# Nanobody changes against a Rubinisphaera BON domain-containing protein

Target, a BON domain-containing protein from Rubinisphaera (possibly a single domain of it): MSYQVAFASQGREQAASIHRAIRASTGGLIRELNVETQSDRVVVTGKTSSYYHKQLVTRAVLNNIVSEDTLHNNIQVSNRLPR

Starting binder, a 125-residue nanobody (VHH): QVQLVESGGGVVQTGDSLMLSCTVSGHTFSNYGAGWFRQTPRKQREFVAAITESGDFTIYGNSVKGRFTVSRDNAKNMVYLRMNSLKPEDTAVYFCAVSASENSISRSAKSYGYWGQGTQVTVSS

Predicted starting complex, target first:
Amino acid sequence: MSYQVAFASQGREQAASIHRAIRASTGGLIRELNVETQSDRVVVTGKTSSYYHKQLVTRAVLNNIVSEDTLHNNIQVSNRLPR
Amino acid sequence: QVQLVESGGGVVQTGDSLMLSCTVSGHTFSNYGAGWFRQTPRKQREFVAAITESGDFTIYGNSVKGRFTVSRDNAKNMVYLRMNSLKPEDTAVYFCAVSASENSISRSAKSYGYWGQGTQVTVSS
Repeated sequence: MSYQVAFASQGREQAASIHRAIRASTGGLIRELNVETQSDRVVVTGKTSSYYHKQLVTRAVLNNIVSEDTLHNNIQVSNRLPR
Repeated sequence: QVQLVESGGGVVQTGDSLMLSCTVSGHTFSNYGAGWFRQTPRKQREFVAAITESGDFTIYGNSVKGRFTVSRDNAKNMVYLRMNSLKPEDTAVYFCAVSASENSISRSAKSYGYWGQGTQVTVSS
């Protein structure tokens, strides 16, 4: 873990809170879930087989941000779903 | 060429309801979030409402929460703003906007890449 990257305190607690909210909302079904906060955005990545769970991620994040930050929901939904 | 065209503005009385529509053309609209902003001559552009690309989630400005509803119809490339219980302070030019990025939603005007020309809403006492 790089010292310079891991512990920028301005976003750390918000990212952890969002991560917990997502796990609670999705029952832990988002694999490889990562939440990054930056000065003006929240970026969520991960994998799921369910578009419904991707939508639950959006709800969880929007309930936990009140700033002008932009949410980027980059959760990947499985290729096994019908087109 | 992307075009956004608002309609449905007009002059109404305090307490009235009004529906604004925005037609989006020249764009793969269904992958992008959309929003509504408003502008008065004396203030910076104010966030009104935004909606995700799927239409399942919405966010609102504090001054309109509980009175306004944003919705979308992706088959028709339309965004709507239903405004209930209108007040004189809702008087403004209303703009629809489409997000600059796929899969994103924001209260910030800088996150929107395409804008309409606006429609005037005037609420009389």

The site on the target had a helical part (Tyr51, Lys54, Gln55, Thr58, Arg59 and Leu62), a strand running from Thr70 to Asn73, and the loop residues Asp69 and Arg83. In the starting model, the binder's CDR2 lay against the helix, while CDR3 paired with the strand through backbone hydrogen bonds. Residues are numbered sequentially along each chain, not by an antibody scheme.

All complexes were modeled, and the binding outcomes drawn from them are predictions, not measurements. Each candidate was made from, and compared with, the template: the best binder up to that point.

## p.Phe57Asn

With p.Phe57Asn in CDR2, the candidate was predicted to bind far better. Phenylalanine had only rested against target Gln55, Thr58 and Arg59. Asparagine kept the packing with the last two and added hydrogen bonds to Arg59 and the Gln55 backbone. A small amide probably suited this polar stretch of helix better than a ring unable to make those bonds. This candidate became the template.

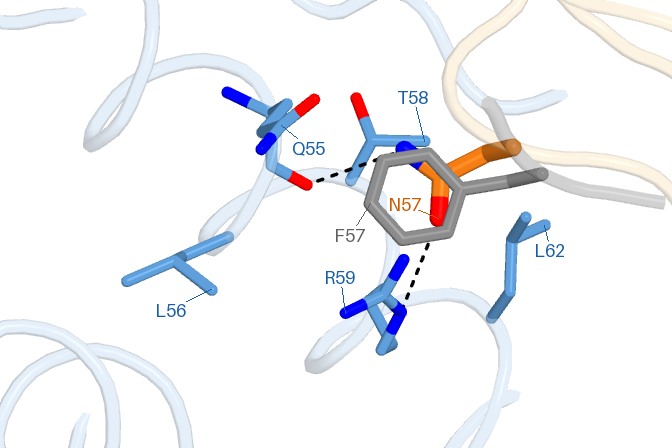
Binder change p.Phe57Asn, with the old side chain in gray, the new one in orange, and target residues including Gln55, Thr58 and Arg59 in blue. Throughout, dashed lines are the polar contacts of just the one model drawn; only those that persist from model to model count as bonds in the text.

## p.Asp56Ser/p.Ser106Asp

The pair p.Asp56Ser/p.Ser106Asp was predicted to bind far worse, and could not be placed reliably on the target. In the template, CDR2 Asp56 had leaned on target Gln55, and CDR3 Ser106 had packed and hydrogen-bonded with target Thr70. A carboxylate near target Asp69 may have been unfavorable, but either change could have been responsible.

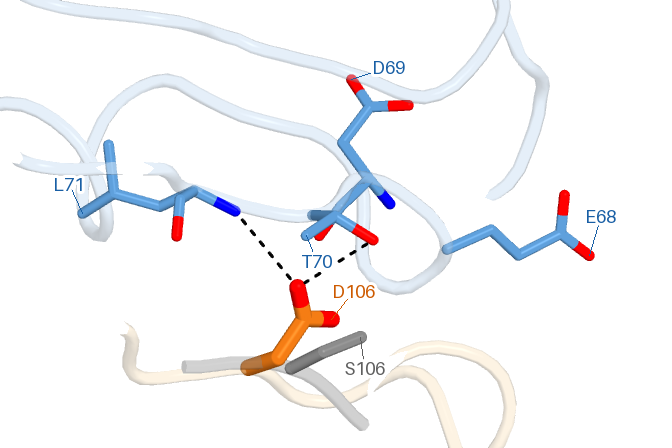
Binder change p.Ser106Asp beside target Glu68, Asp69, Thr70 and Leu71.

## p.Glu53Tyr/p.Asp56Thr

Predicted binding was also much worse for p.Glu53Tyr/p.Asp56Thr, both in CDR2. Glu53 had made no consistent target contact, and the tyrosine only grazed target Tyr51 and Gln55. Thr56 packed against Gln55 as aspartate had. The binder shifted position, perhaps because of the ring's bulk or the loss of two negative charges.

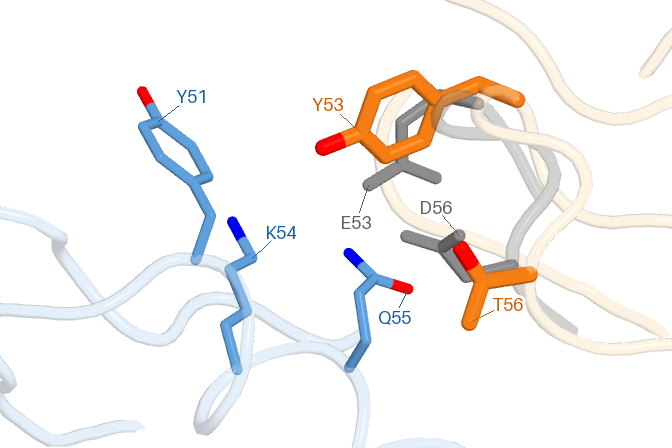
Binder changes p.Glu53Tyr/p.Asp56Thr near target Tyr51, Lys54 and Gln55.

## p.Asn103Asp

The CDR3 change p.Asn103Asp left predicted binding about the same. Aspartate preserved the backbone hydrogen bond with target Asn73 and added a salt bridge to target Lys54. The cost of stripping water from the charges may have offset that gain. The template was retained.

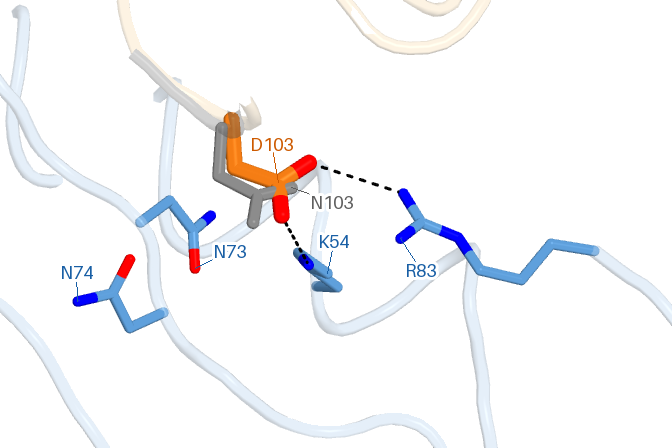
Binder change p.Asn103Asp with target Lys54, Asn73 and Arg83.

## p.Asn57Arg/p.Ser104Thr/p.Ser106Thr

The candidate carrying p.Asn57Arg/p.Ser104Thr/p.Ser106Thr was predicted to bind better and became the template. In CDR2, Arg57 packed against target Thr58, Arg59 and Leu62, but lost asparagine's hydrogen bonds and brought a like charge close to Arg59.

In CDR3, Thr104 added a hydrogen bond to its packing against target His72. Thr106 kept serine's contacts with target Thr70 and also bonded to the backbone of target Asp69. Binder Arg107 gained a backbone hydrogen bond with Asp69, and both it and binder Ser108 packed there, while binder Ser111 lost its bond to Thr70. Threonine keeps serine's hydroxyl and favors an extended backbone, so it plausibly improved the strand pairing, although no change was tested alone.

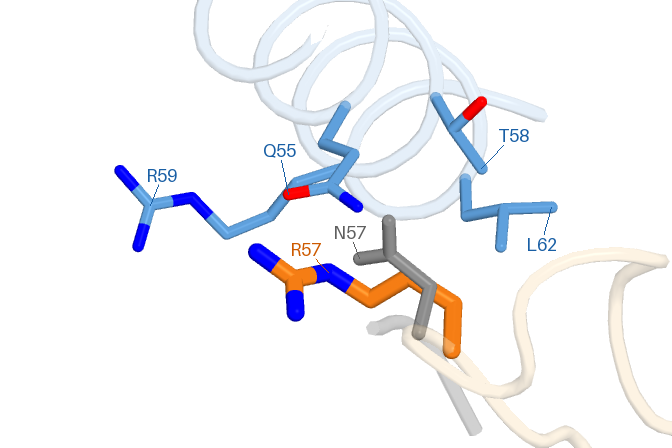
Binder change p.Asn57Arg against target Gln55, Thr58, Arg59 and Leu62.

## p.Arg57Asn/p.Asn103Asp

Next, p.Arg57Asn/p.Asn103Asp was predicted to bind better than that template and replaced it. Asn57 removed the like-charge pairing with target Arg59, restored the hydrogen bond to the target Gln55 backbone, and kept the packing on Thr58, Arg59 and Leu62. Asp103 formed salt bridges with both target Lys54 and Arg83 while still pairing with the Asn73 backbone. Its earlier neutral result hinted that position 57 mattered more, but the surroundings had since changed.

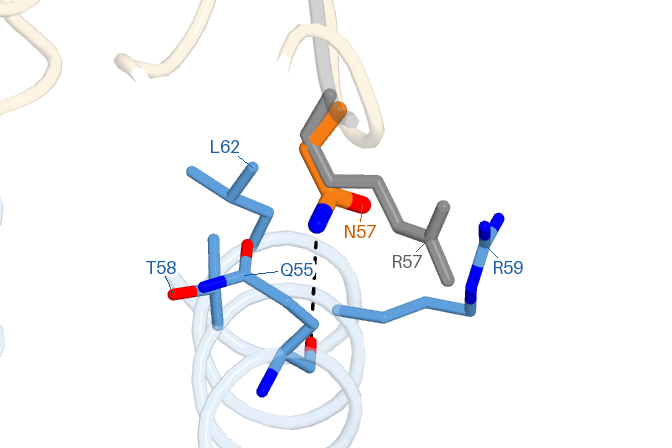
Binder change p.Arg57Asn against target Gln55, Thr58, Arg59 and Leu62.

## p.Ser101Asn/p.Ile105Gly

For p.Ser101Asn/p.Ile105Gly in CDR3, the prediction was far worse binding, with no dependable complex. Ser101 had merely brushed target His72. Ile105 had packed against target Leu62 and Leu71 and paired with the Leu71 backbone. Glycine, which removes that hydrophobic side chain and loosens the loop, was the likelier cause, though this was not isolated.

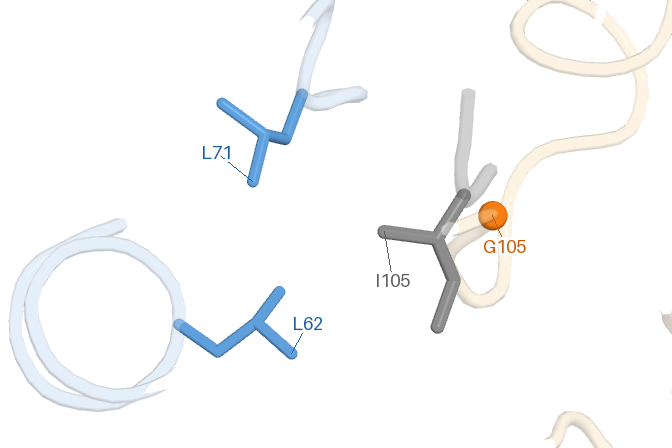
Binder change p.Ile105Gly beside target Leu62 and Leu71.

## p.Ser108Asn

On its own, p.Ser108Asn was predicted to bind far worse. This CDR3 serine had lightly touched target Asp69 and Thr70, and asparagine was just as marginal against Glu68 and Thr70. The losses came next door: binder Thr106 and Arg107 no longer hydrogen-bonded to the Asp69 backbone, and Arg107 stopped packing there. The larger side chain apparently disturbed this end of the loop.

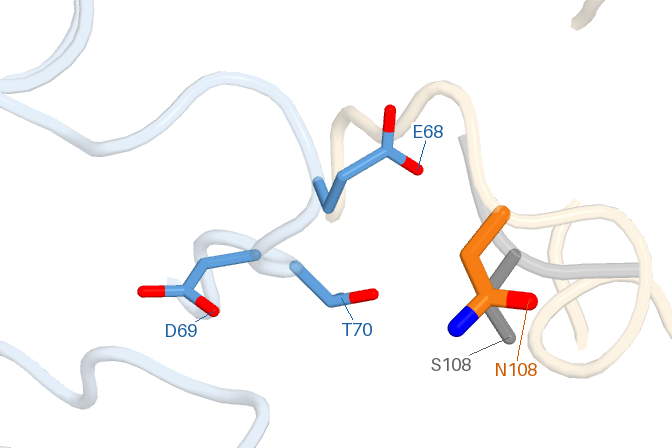
Binder change p.Ser108Asn near target Glu68, Asp69 and Thr70.

## p.Asn57Gly

Removing a CDR2 side chain with p.Asn57Gly made predicted binding much worse. The hydrogen bond to the target Gln55 backbone and the packing on Thr58 and Arg59 disappeared, leaving faint contact with Leu62. Asparagine's advantage over phenylalanine therefore seemed to involve its own contacts, beyond simply being smaller.

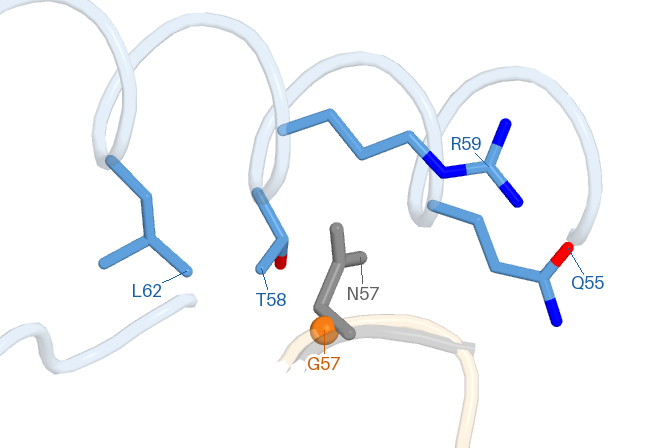
Binder change p.Asn57Gly facing target Gln55, Thr58, Arg59 and Leu62.

## p.Thr106His

The p.Thr106His candidate was predicted to bind far worse, and its placement was uncertain. Threonine had fitted against target Thr70, hydrogen-bonding to it and to the Asp69 backbone. An imidazole ring was probably too large to reproduce those short-range bonds from CDR3.

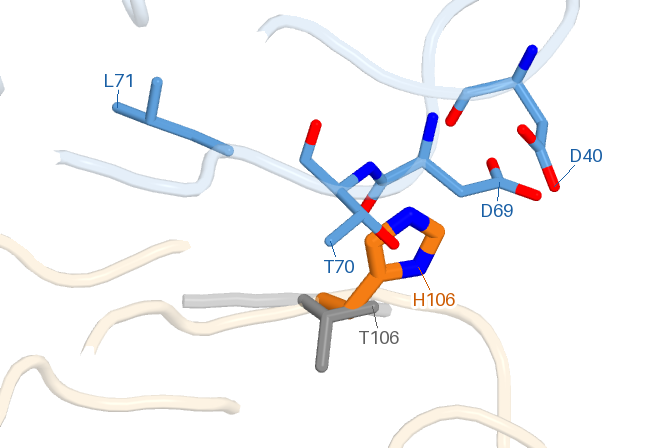
Binder change p.Thr106His, laid onto the template's pose, near target Asp40, Asp69, Thr70 and Leu71.

## p.Asn31Thr

In CDR1, p.Asn31Thr made little difference to predicted binding and was not adopted. Both side chains only skimmed target Arg83, consistent with a peripheral position that accepted either small polar residue.

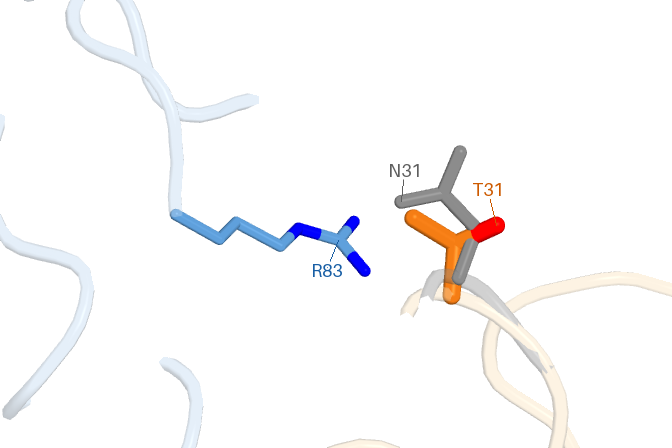
Binder change p.Asn31Thr near target Arg83.

## p.Glu53Val

Far worse binding was predicted for p.Glu53Val. The CDR2 glutamate had made only glancing contact with target Tyr51 and Gln55, and valine made none consistently. So small a loss did not explain the result. Glu53 may have supported the loop's shape or complemented the site's positive charge.

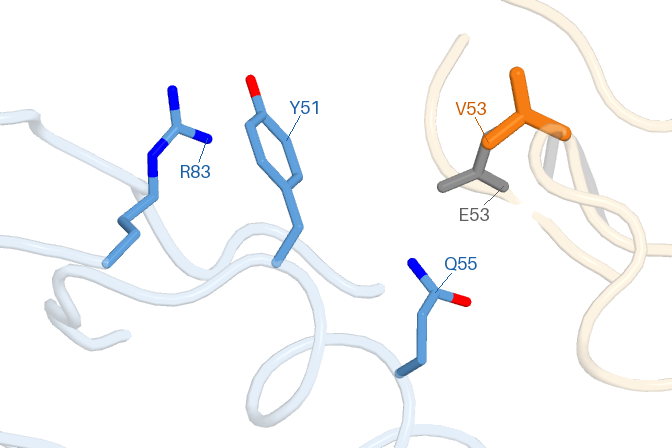
Binder change p.Glu53Val with target Tyr51, Gln55 and Arg83.

## p.Ser54His/p.Asn57Tyr/p.Thr104Ile

Together, p.Ser54His/p.Asn57Tyr/p.Thr104Ile were predicted to bind far worse and yielded no trustworthy pose. All three replaced small hydrogen-bonding residues. Binder Ser54 had packed on target Tyr51 and bonded to Gln55, Asn57 had bonded to that glutamine's backbone, and Thr104 to target His72. Two rings may have crowded CDR2 against the helix, and isoleucine lacked threonine's hydroxyl, but the effects could not be separated.

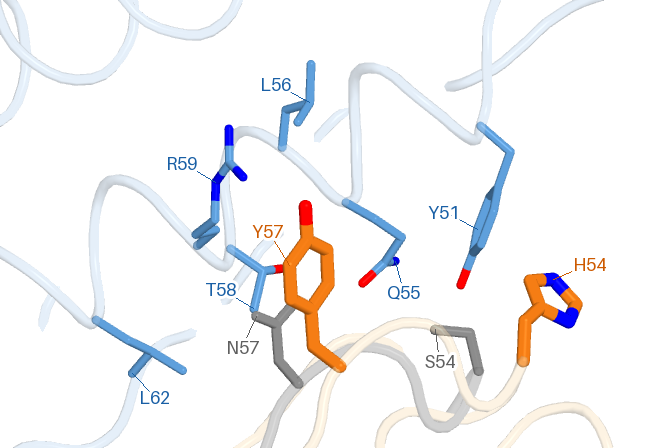
Binder changes p.Ser54His/p.Asn57Tyr along target Tyr51, Gln55, Thr58, Arg59 and Leu62.

## p.Ile59Leu/p.Ser101Arg

With p.Ile59Leu/p.Ser101Arg, predicted binding was essentially unchanged, and the template stayed. CDR2 Leu59 packed on target Leu62 just as isoleucine had. CDR3 Arg101 turned serine's slight contact with target His72 into packing and a hydrogen bond, but came close to target Arg41. That repulsion may have canceled the benefit.

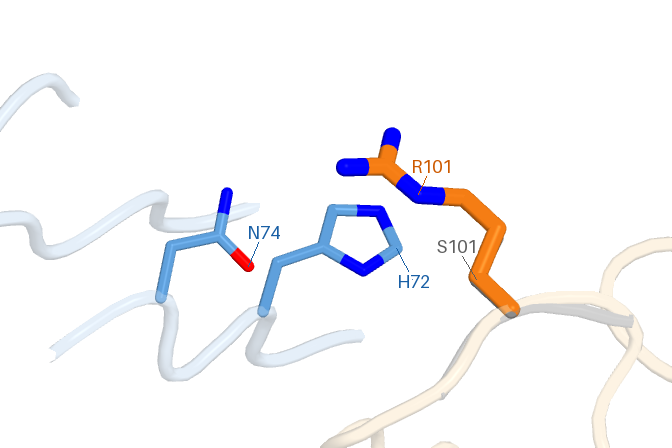
Binder change p.Ser101Arg beside target His72 and Asn74.

## p.Ile105Lys/p.Thr106Lys

The two lysines of p.Ile105Lys/p.Thr106Lys led to far worse predicted binding, without a credible docked arrangement. Ile105 had nestled against target Leu62 and Leu71, a poor setting for a charge. Thr106 had made close hydrogen bonds with target Asp69 and Thr70, which a long, flexible side chain was unlikely to preserve. Either change might have been enough.

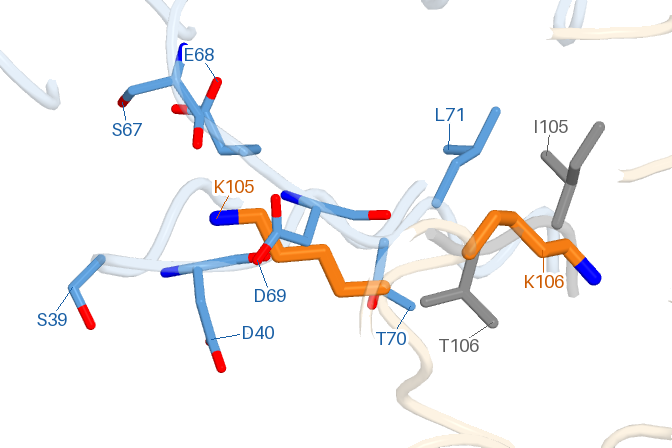
Binder changes p.Ile105Lys/p.Thr106Lys, laid onto the template's pose, near target Asp40, Asp69, Thr70 and Leu71.

## p.Asp103Pro

The p.Asp103Pro candidate was predicted to bind much worse, and modeling did not settle on a pose. Aspartate had bridged target Lys54 and Arg83 and paired with the Asn73 backbone. Proline has no charge or backbone NH, and its ring restricts the chain, so it probably disrupted CDR3's pairing as well as the salt bridges.

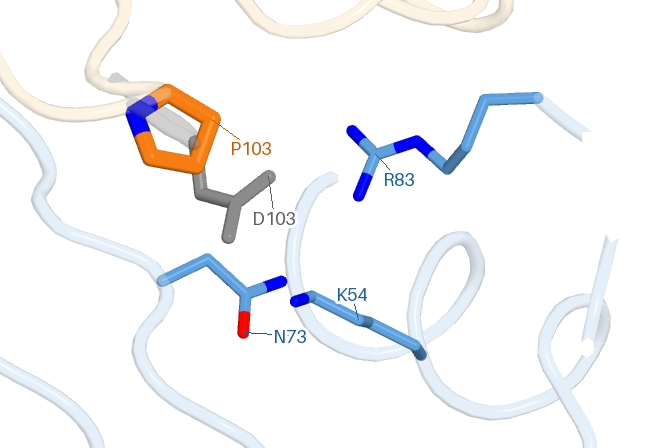
Binder change p.Asp103Pro, laid onto the template's pose, with target Lys54, Asn73 and Arg83.

## p.Ser30Asn/p.Asn31Val/p.Asp103Glu

Combining p.Ser30Asn/p.Asn31Val/p.Asp103Glu gave far worse predicted binding. In CDR1, position 30 had no stable target contact before or after, and Val31 lost the light touch on target Arg83. Glu103 kept its links to target Lys54 and Asn73, but not the Arg83 salt bridge.

Further along CDR3, Thr104 lost its hydrogen bond to target His72, and Thr106 and Arg107 lost theirs to target Asp69, although binder Ser111 regained one to target Thr70. Glutamate's extra length may have displaced the loop, but the CDR1 changes could not be excluded.

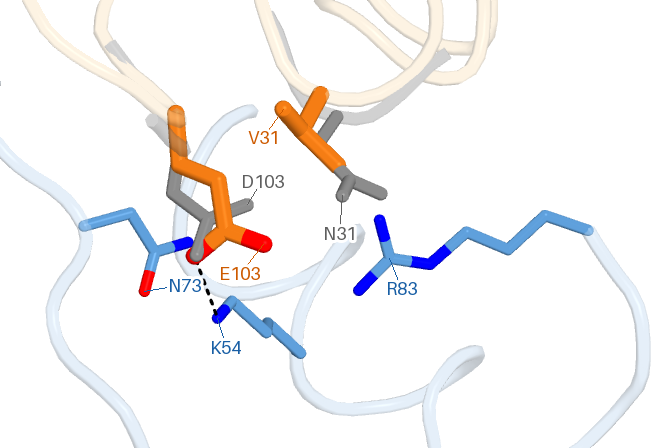
Binder changes p.Asn31Val/p.Asp103Glu with target Lys54, Asn73 and Arg83.

## p.Asp103Leu

With p.Asp103Leu, the binder was predicted to bind far worse and had no well-defined position. Leucine could in principle keep the backbone bond to target Asn73, but put a hydrophobic group where aspartate had met target Lys54 and Arg83. Since neutral asparagine had earlier done about as well as aspartate, a short polar side chain seemed more important than charge alone.

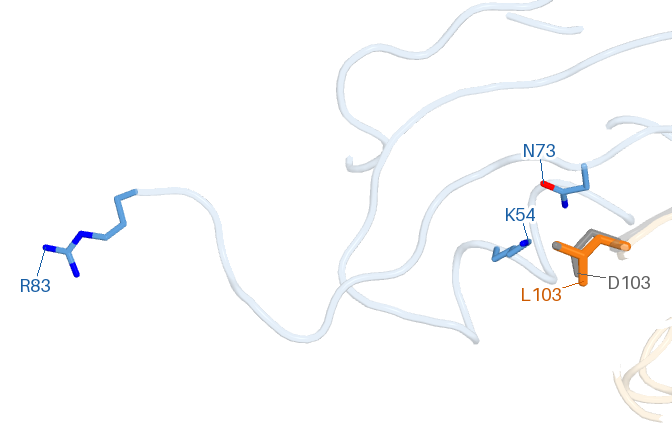
Binder change p.Asp103Leu with target Lys54, Asn73 and Arg83.

## The final design

The best design overall was the template established by p.Arg57Asn/p.Asn103Asp. It differed from the start by p.Phe57Asn/p.Asn103Asp/p.Ser104Thr/p.Ser106Thr and was predicted to bind far better, with a confidently modeled interface.

Final sequence: QVQLVESGGGVVQTGDSLMLSCTVSGHTFSNYGAGWFRQTPRKQREFVAAITESGDNTIYGNSVKGRFTVSRDNAKNMVYLRMNSLKPEDTAVYFCAVSASEDTITRSAKSYGYWGQGTQVTVSS

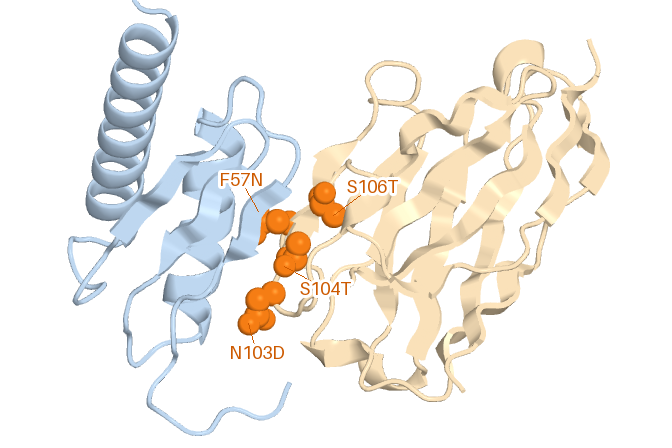
The whole final complex, with the target in pale blue, the binder in pale orange, and side chains differing from the start as orange spheres.

## What the predictions favored

Along the target helix, the predictions favored compact polar residues in CDR2. Binder Asn57 had the clearest support, hydrogen-bonding to target Gln55 while packing on Thr58, Arg59 and Leu62. Binder Ser54 and Asp56 added contacts with target Tyr51, Gln55 and Arg59, and an aliphatic residue at binder position 59 covered Leu62.

Along the strand, they favored backbone pairing by CDR3 residues 103 to 107. This went with a short polar residue at 103 (aspartate or asparagine) by target Lys54, small hydroxyl side chains at 104 and 106 (threonines in the best design) by target His72 and Thr70, and hydrophobic Ile105 against target Leu62 and Leu71.

On the binder, the predictions argued against phenylalanine or glycine at 57, proline or leucine at 103, and histidine at 106. Combinations that stripped or charged position 105 also fared badly. Glu53 and Ser108 appeared best left alone: despite their slight contact with the target, a single change at either sharply worsened predicted binding.